An aspartate in a loop of deoxyguanosine kinase from percomorph fish lay between charged and nonpolar parts of the site studied here, paired with a lysine of the starting nanobody. All structures and outcomes below were computed, and none was measured.

Target sequence: MLYDKPSRWSYTFQSYASLSRLRAQLQGPSVKLQQAENPVQFYERSVYSDRYVFASNLFESGDLTDTEWSVYQDWHTWLLNHFEPDITLDGIIYLRAPPQRCMQRLMHRGRDEERGIPLEYLEQLHFKHEAWLYHKNLRLDFDYLSELPVLVLDVAEDFKNDKIKQAAIIEKVQEFLTLL

Starting nanobody: QVQLQESGGGTVQPGGSLKLSCSAAPEFFRKSRAVGWFRQAPGQEREFVAGIKLRLGRTYYADSVKGRFTISRDNAMNAVYLQMNSVKAEDTAVYYCAARSGLGGGFPKESFDYWGQGTQVTVSS

Here is the predicted structure of the unmutated complex.
């Protein structure tokens, strides 16, 4: 449905995705996490990236109308401010790779639903991540998020079967966690 | 042993001010990642009031207290404070200080490892 009529369904899909992610982040720590000596909770994506990377890109590409984008931003800001104490992040780990490398990895996976994703889309997402997390020149409506520490990890080279690169990445993450 | 002690509770008139303190043994807050103030009125669940992430100094507030309460810490990392301004009858509760050593989103009460004994705040006309 979304890939067939993207502008018709983009607002609905994006709004549902944001709501679902918010519900997941509002869940309390598991019993196992509560019992850990130095517990850490990782999230693959955040409700903030839903807006500042994905929804923003849909608007700029014409898949959200001006009204839909305005309404999305308004409820996103209001809802997340209401839950701010429950969903705060301590830091962000940005896995940085060129869009061409991301396309190679995408094509290697061979997922049917990912076929037809153009390189230009990955370039647009990359641009948004760079503005937010690398260059830090994206305007954010959440004050604490602007000052949040970001660890940039260069993952252009494959590390799946490279124990030395894996260990180096893990060491960088561990050092980053000590600063938070 | 109790590692956190609240003080500064008492009776205050509506619209008044009160400052709560949470003190700890030396070096305790340097090992902690977050401190939260929680409160519990009779017959109610313990609820989040204000929190601070200690390493970066970021502060967070429940909607019901935003603009009225301020959480802060001293420079020596020996105490965390809750400045309560423009208090209301609904602020009447036992106030607890809590700390945790771990990282994680938010301030769910289940993520806090250490709790003080609480201090009573009563707002009465």
């Amino acid at each position: 449905m979304l890939y067939d009529k993207p502008s018709r369904w983009s607002y609905t899909f994006q709004s549902y995705a944001s709501l679902s992610r918010l519900r997941a982040q509002l869940q309390g720590p598991s019993v196992k996490l509560q019992q850990a000596e130095n517990p850490v909770q990782f999230y693959e994506r955040s409700v903030y990236s839903d807006r500042y990377v994905f929804a923003s890109n849909l608007f700029e590409s014409g898949d959200l109308t001006d009204t839909e984008w305005s309404v999305y931003q308004d409820w996103h800001t209001w809802l997340l401010n209401h839950f701010e104490p429950d969903i705060t992040l301590d830091g962000i780990i940005y896995l940085r790779a060129p869009p061409q490398r991301c396309m190679q990895r995408l094509m290697h996976r061979g997922r049917d639903e990912e076929r037809g994703i153009p390189l230009e889309y990955l370039e647009q997402l990359h641009f948004k991540h760079e503005a937010w997390l690398y260059h830090k020149n994206l305007r954010l409506d959440f004050d604490y998020l602007s000052e949040l520490p970001v660890l940039v990890l260069d993952v252009a080279e494959d590390f799946k079967n490279d124990k030395i690169k894996q260990a180096a990445i893990i060491e960088k993450v561990q050092e980053f966690l000590t600063l938070l | 042993q109790v590692q956190l002690q609240e003080s500064g509770g008492g009776t205050v008139q509506p619209g008044g001010s009160l400052k709560l303190s949470c003190s700890a043994a030396p070096e305790f807050f340097r090992k902690s990642r977050a401190v939260g103030w929680f409160r519990q009125a009779p017959g109610q669940e313990r609820e989040f009031v204000a929190g601070i992430k200690l390493r970066l100094g970021r502060t967070y507030y429940a909607d019901s207290v935003k603009g009225r309460f301020t959480i802060s810490r001293d420079n020596a990392m020996n105490a965390v404070y809750l400045q309560m301004n423009s208090v209301k009858a609904e602020d009447t509760a036992v106030y607890y200080c809590a700390a945790r050593s771990g990282l994680g989103g938010g301030f769910p009460k289940e993520s806090f490892d250490y709790w003080g004994q609480g201090t009573q705040v009563t707002v009465s006309s």

Numbering runs sequentially along each chain, without an antibody scheme, and replacements always refer to the binder. The aspartate was target D90, and its partner was binder K53 in CDR2. Alongside, CDR3 ran across target P39 and the P85–D90 loop, making several backbone hydrogen bonds. Each variant was compared with the parent sequence, the best design up to that point.

L103Y was predicted to bind worse. The CDR3 leucine had nestled against target V40, D90, L177 and L180, with its backbone bonded to P39. The variant could not be placed reliably, and the phenol ring may have been too large for this mostly aliphatic patch.

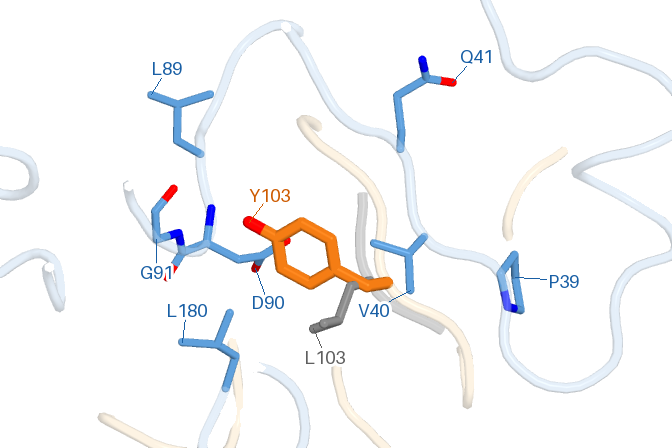
L103Y laid onto the parent pose near target P39, V40, D90 and L180, with the old side chain gray, the new one orange and target residues blue. In every panel, a dashed line is a polar contact in that particular model; only those that persist from model to model count as bonds in the text.

S101R/S111A came out behind in the prediction. Both CDR3 serines were peripheral, S101 grazing target E37 and N38, and S111 grazing P29. No dependable binding mode emerged, a result that such faint contacts did not explain.

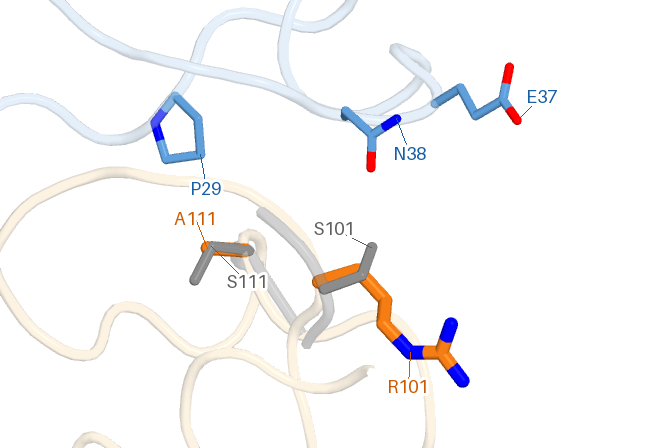
S101R/S111A laid onto the parent pose near target P29, E37 and N38.

Computed binding went down with G102E/F107K. In CDR3, G102 had brushed target P39, and F107 had shared a backbone hydrogen bond with P85. Either new charge could have disturbed the closely fitted loop, but the uncertain model could not distinguish them.

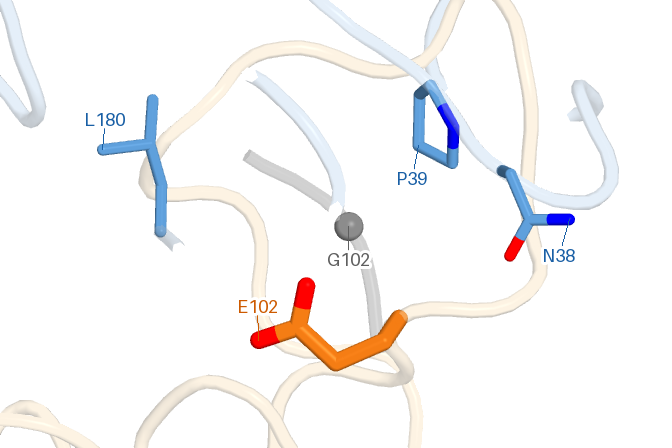
G102E overlaid on the parent pose beside target N38, P39 and L180.

L56M/G105E was predicted to be deleterious. L56 in CDR2 had rested on target P149, while G105 in CDR3 lay close to Y43, D86 and T88. The new arrangement was unresolved. Glutamate near D86 might have been repelled, although the more flexible methionine could also have contributed.

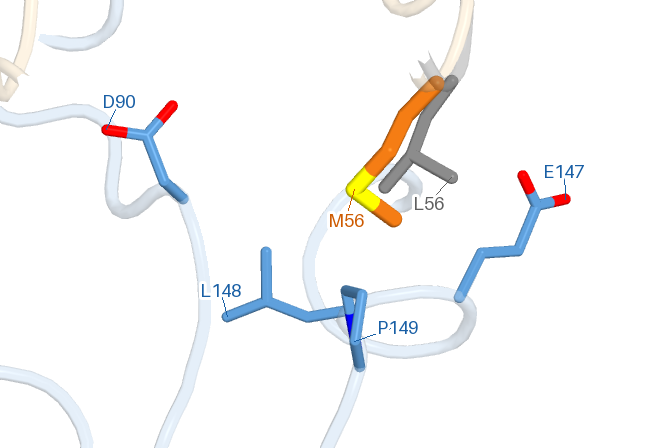
L56M overlaid on the parent pose near target E147, L148 and P149.

With L103T/S111R, predicted binding weakened, and no convincing complex formed. Threonine is shorter and more polar than leucine, so it would probably cover target V40, L177 and L180 less well. The effect of arginine at binder position 111, previously just within reach of target P29, could not be separated.

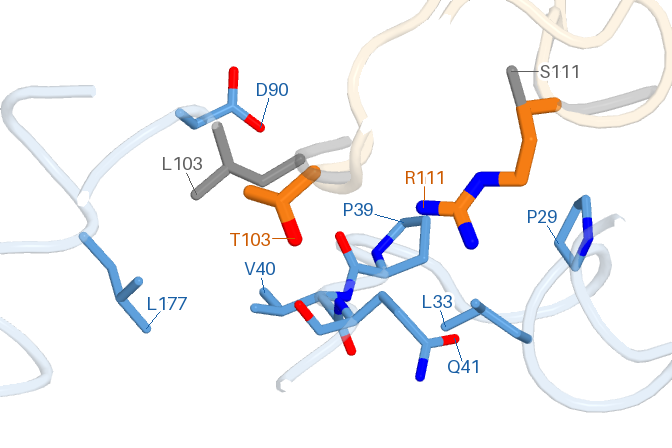
L103T/S111R laid onto the parent pose near target P29, V40, D90 and L177.

Y60R/G105R also fell behind in the prediction. It removed a CDR2 ring that lay against target E84 and T88, and put a long side chain on the glycine near Y43 and D86. Despite the nearby acids, no trustworthy fit was found, perhaps because packing and space mattered more than charge.

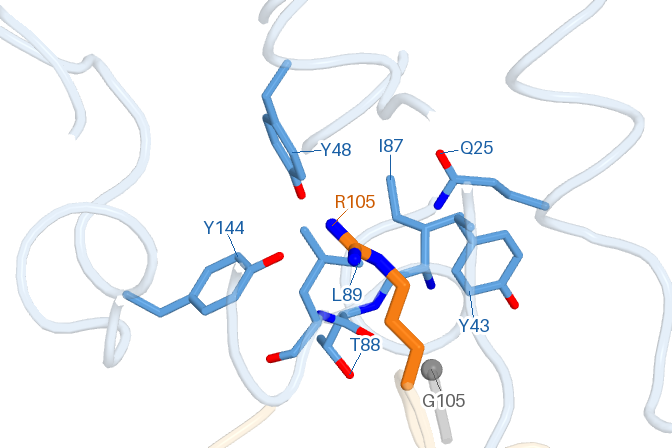
G105R overlaid on the parent pose among target Y43, I87, T88 and L89.

S101R/E110D lowered computed binding and left the placement in doubt. Aspartate shortened a CDR3 side chain that had touched target P29 and Q34. Arginine near target E37 had now featured in two unfavorable variants, though never alone.

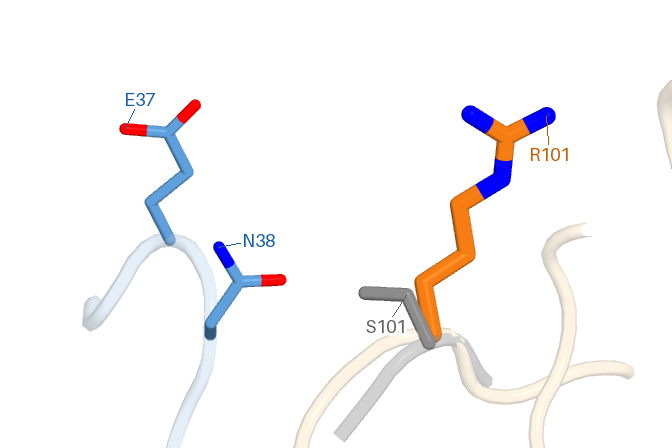
S101R overlaid on the parent pose beside target E37 and N38.

L103F was predicted to be deleterious, again without a reliable complex. Phenylalanine lacks the hydroxyl of tyrosine, so the two results together suggested that ring bulk or shape suited the patch at target V40, L177 and L180 poorly.

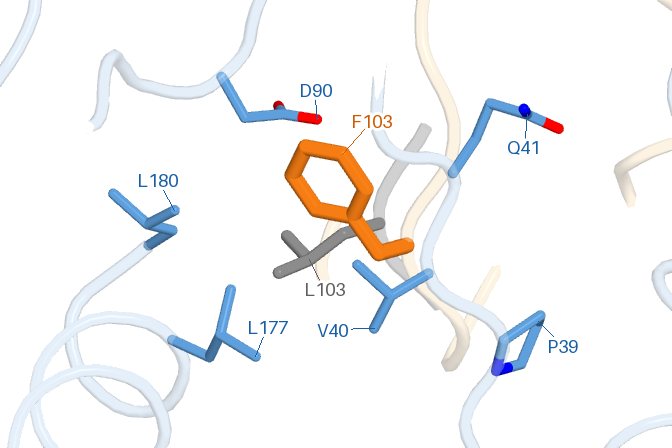
L103F laid onto the parent pose near target V40, D90, L177 and L180.

Y60W came out ahead in the prediction. Tryptophan kept the contacts with target E84 and T88 and extended to P85 and Y144. Its broader ring apparently outweighed the loss of binder K53's packing against target D90 and of binder K66's hydrogen bond to the target N81 backbone. This variant became the parent sequence.

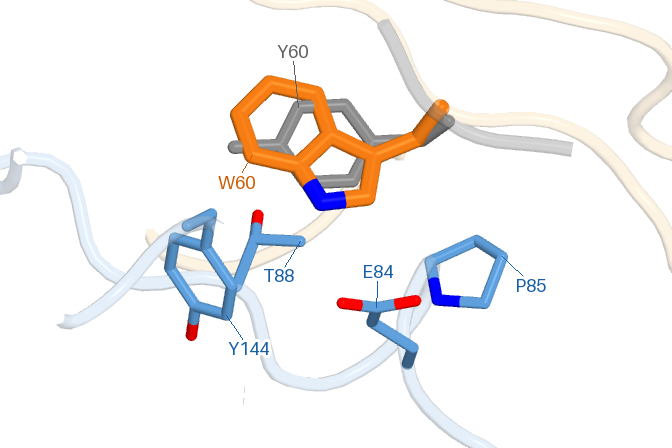
Y60W with target E84, P85, T88 and Y144.

K53R/G106R was predicted to bind far worse. K53 had supplied the salt bridge to target D90, and G106 in CDR3 had bonded through its backbone to T88. Arginine preserved the charge at 53 but changed its geometry, and at 106 it may have crowded the loop. Neither idea could be checked in the poorly defined complex.

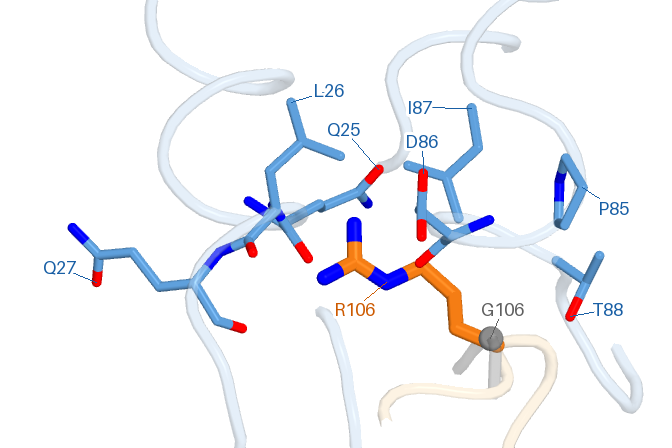
G106R overlaid on the parent pose near target Q25, L26, D86 and T88.

W60Y/E110G was predicted to be neutral and was not retained. Tyrosine kept target E84, P85 and T88 but lost Y144. Glycine gave up P29 and only skimmed Q34, while binder F107 gained packing against target P85. Removing the glutamate may have offset the smaller ring.

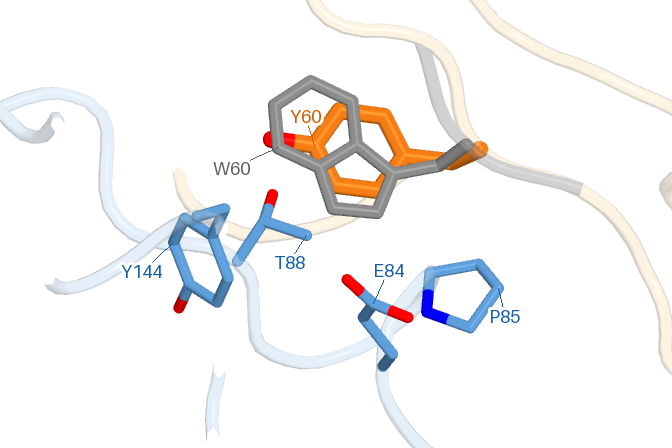
W60Y with target E84, P85, T88 and Y144.

Computed binding went up with R58T/E110K. Threonine in CDR2 lost the salt bridge to target E147 and found no lasting partner, while lysine leaned on Q34 in place of P29. The contacts did not explain the gain, although reversing the charge at 110 might have suited this acid-rich site. Both replacements entered the parent sequence.

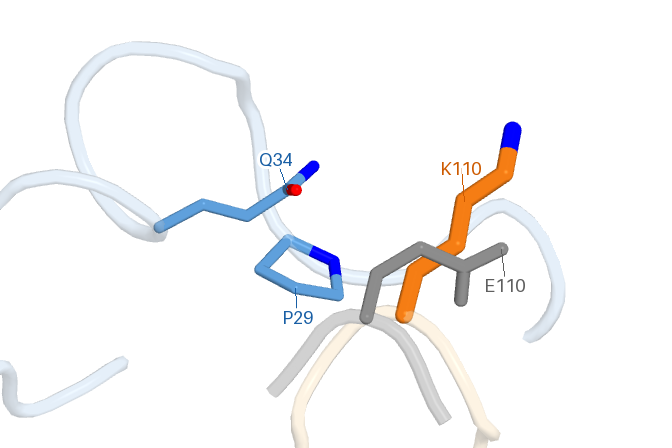
E110K with target P29 and Q34.

L103I/G106D came out far behind in the prediction, with no credible placement. L103 had filled the nonpolar patch and bonded through its backbone to target P39 and Q41, and G106 had bonded to T88. Isoleucine altered the branching, while aspartate added bulk and negative charge near the target's acidic loop.

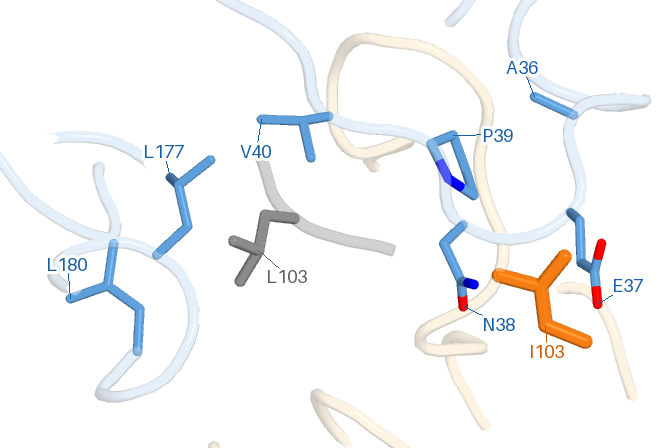
L103I laid onto the parent pose near target P39, V40, L177 and L180.

G106D/F107R sharply reduced computed binding and gave no settled complex. It changed neighboring residues whose backbones had bonded to target T88 and P85, and removed the ring lying against P85. Every variant lacking G106 had fared badly, hinting at a need for glycine's small size or flexibility.

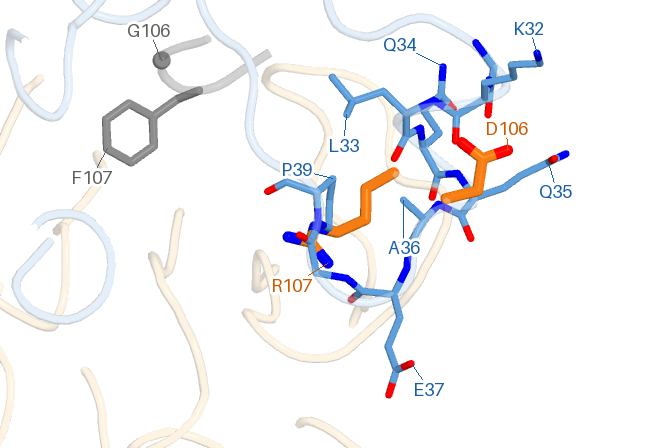
G106D/F107R overlaid on the parent pose near target L33, Q34, N38 and P39.

R55H/F107Y was predicted to be strongly deleterious. R55 in CDR2 had reached the target's C-terminus, bonding to the T178 backbone and touching L180. Histidine may have been too short, or the added hydroxyl at 107 poorly accommodated near target P85. The model was too uncertain to decide.

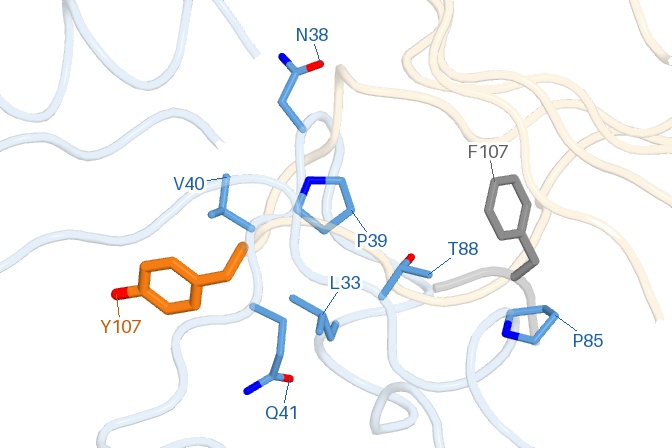
F107Y overlaid on the parent pose near target V40, Q41, P85 and T88.

G102S left computed binding essentially unchanged. Serine settled against target P39, binder G106 gained a backbone bond to target D86, and binder K110 reached target G28. However, framework D63 lost its hydrogen bond to target H82. A small side chain seemed tolerable, but the parent sequence was kept.

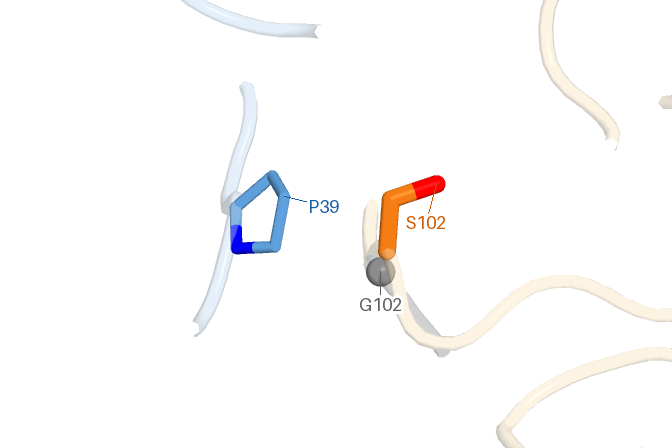
G102S beside target P39.

L103I alone was predicted to be neutral and was not carried forward. Isoleucine preserved the backbone bonds to target P39 and Q41 and the packing with V40, D90, L177 and L180, although binder W60 lost touch with target P85. This tolerance implicated G106D in the earlier L103I/G106D decline.

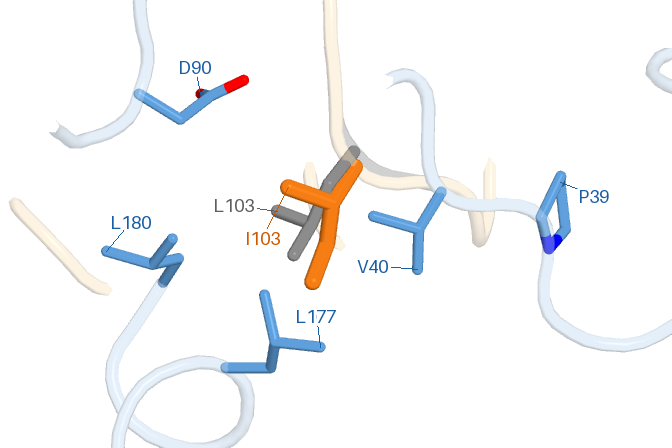
L103I with target P39, V40, D90, L177 and L180.

T58R/P108L came out far ahead in the prediction. Where threonine had lacked a partner, arginine restored the salt bridge to target E147 and lay along D143 and Y144. Leucine in CDR3 exchanged proline's contact with target P29 for L26 and D86. Binder K53 also gained a hydrogen bond to the target L89 backbone, W60 one to E84, and R100 a salt bridge to D90. Better nonpolar coverage and charge pairing plausibly both helped, but neither replacement was tested alone.

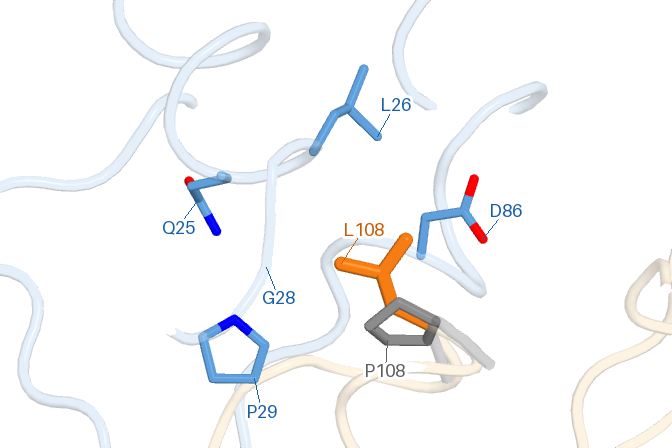
P108L with target Q25, L26, G28, P29 and D86.

This last variant was the best overall. It differed from the start by Y60W/P108L/E110K, had a confidently modelled interface and was predicted to bind far better.

Final nanobody: QVQLQESGGGTVQPGGSLKLSCSAAPEFFRKSRAVGWFRQAPGQEREFVAGIKLRLGRTWYADSVKGRFTISRDNAMNAVYLQMNSVKAEDTAVYYCAARSGLGGGFLKKSFDYWGQGTQVTVSS

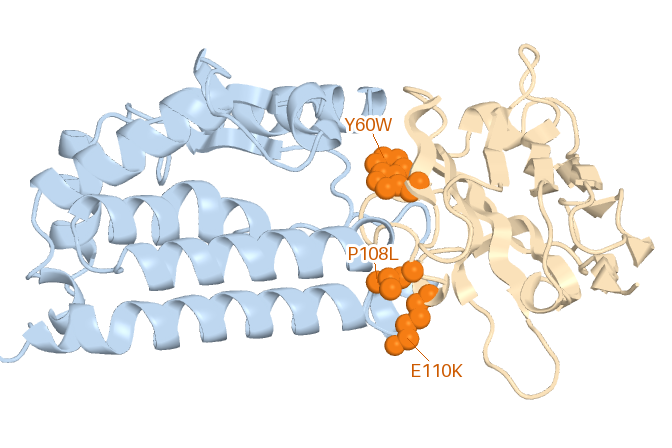
The final complex, with the target pale blue, the binder pale orange and side chains differing from the start shown as orange spheres.

Overall, the predictions favored positive binder residues facing the target's acids, with K53 and R100 at D90 and R58 at E147. They favored a broad ring at binder position 60, spanning target E84, P85, T88 and Y144, and leucine or isoleucine at 103, against V40, L177 and L180. Leucine at 108 near target L26 and lysine at 110 near Q27 and P29 were also favored, though each arrived with another replacement.

The predictions disfavored tyrosine or phenylalanine at binder position 103. Variants with charged residues at 102 or 105–107 also fared poorly, as did the one that changed R55 and F107 together. That evidence came from paired replacements, but it favored keeping the glycine-rich CDR3 compact, with F107 against target P85, and retaining R55 beside target L180.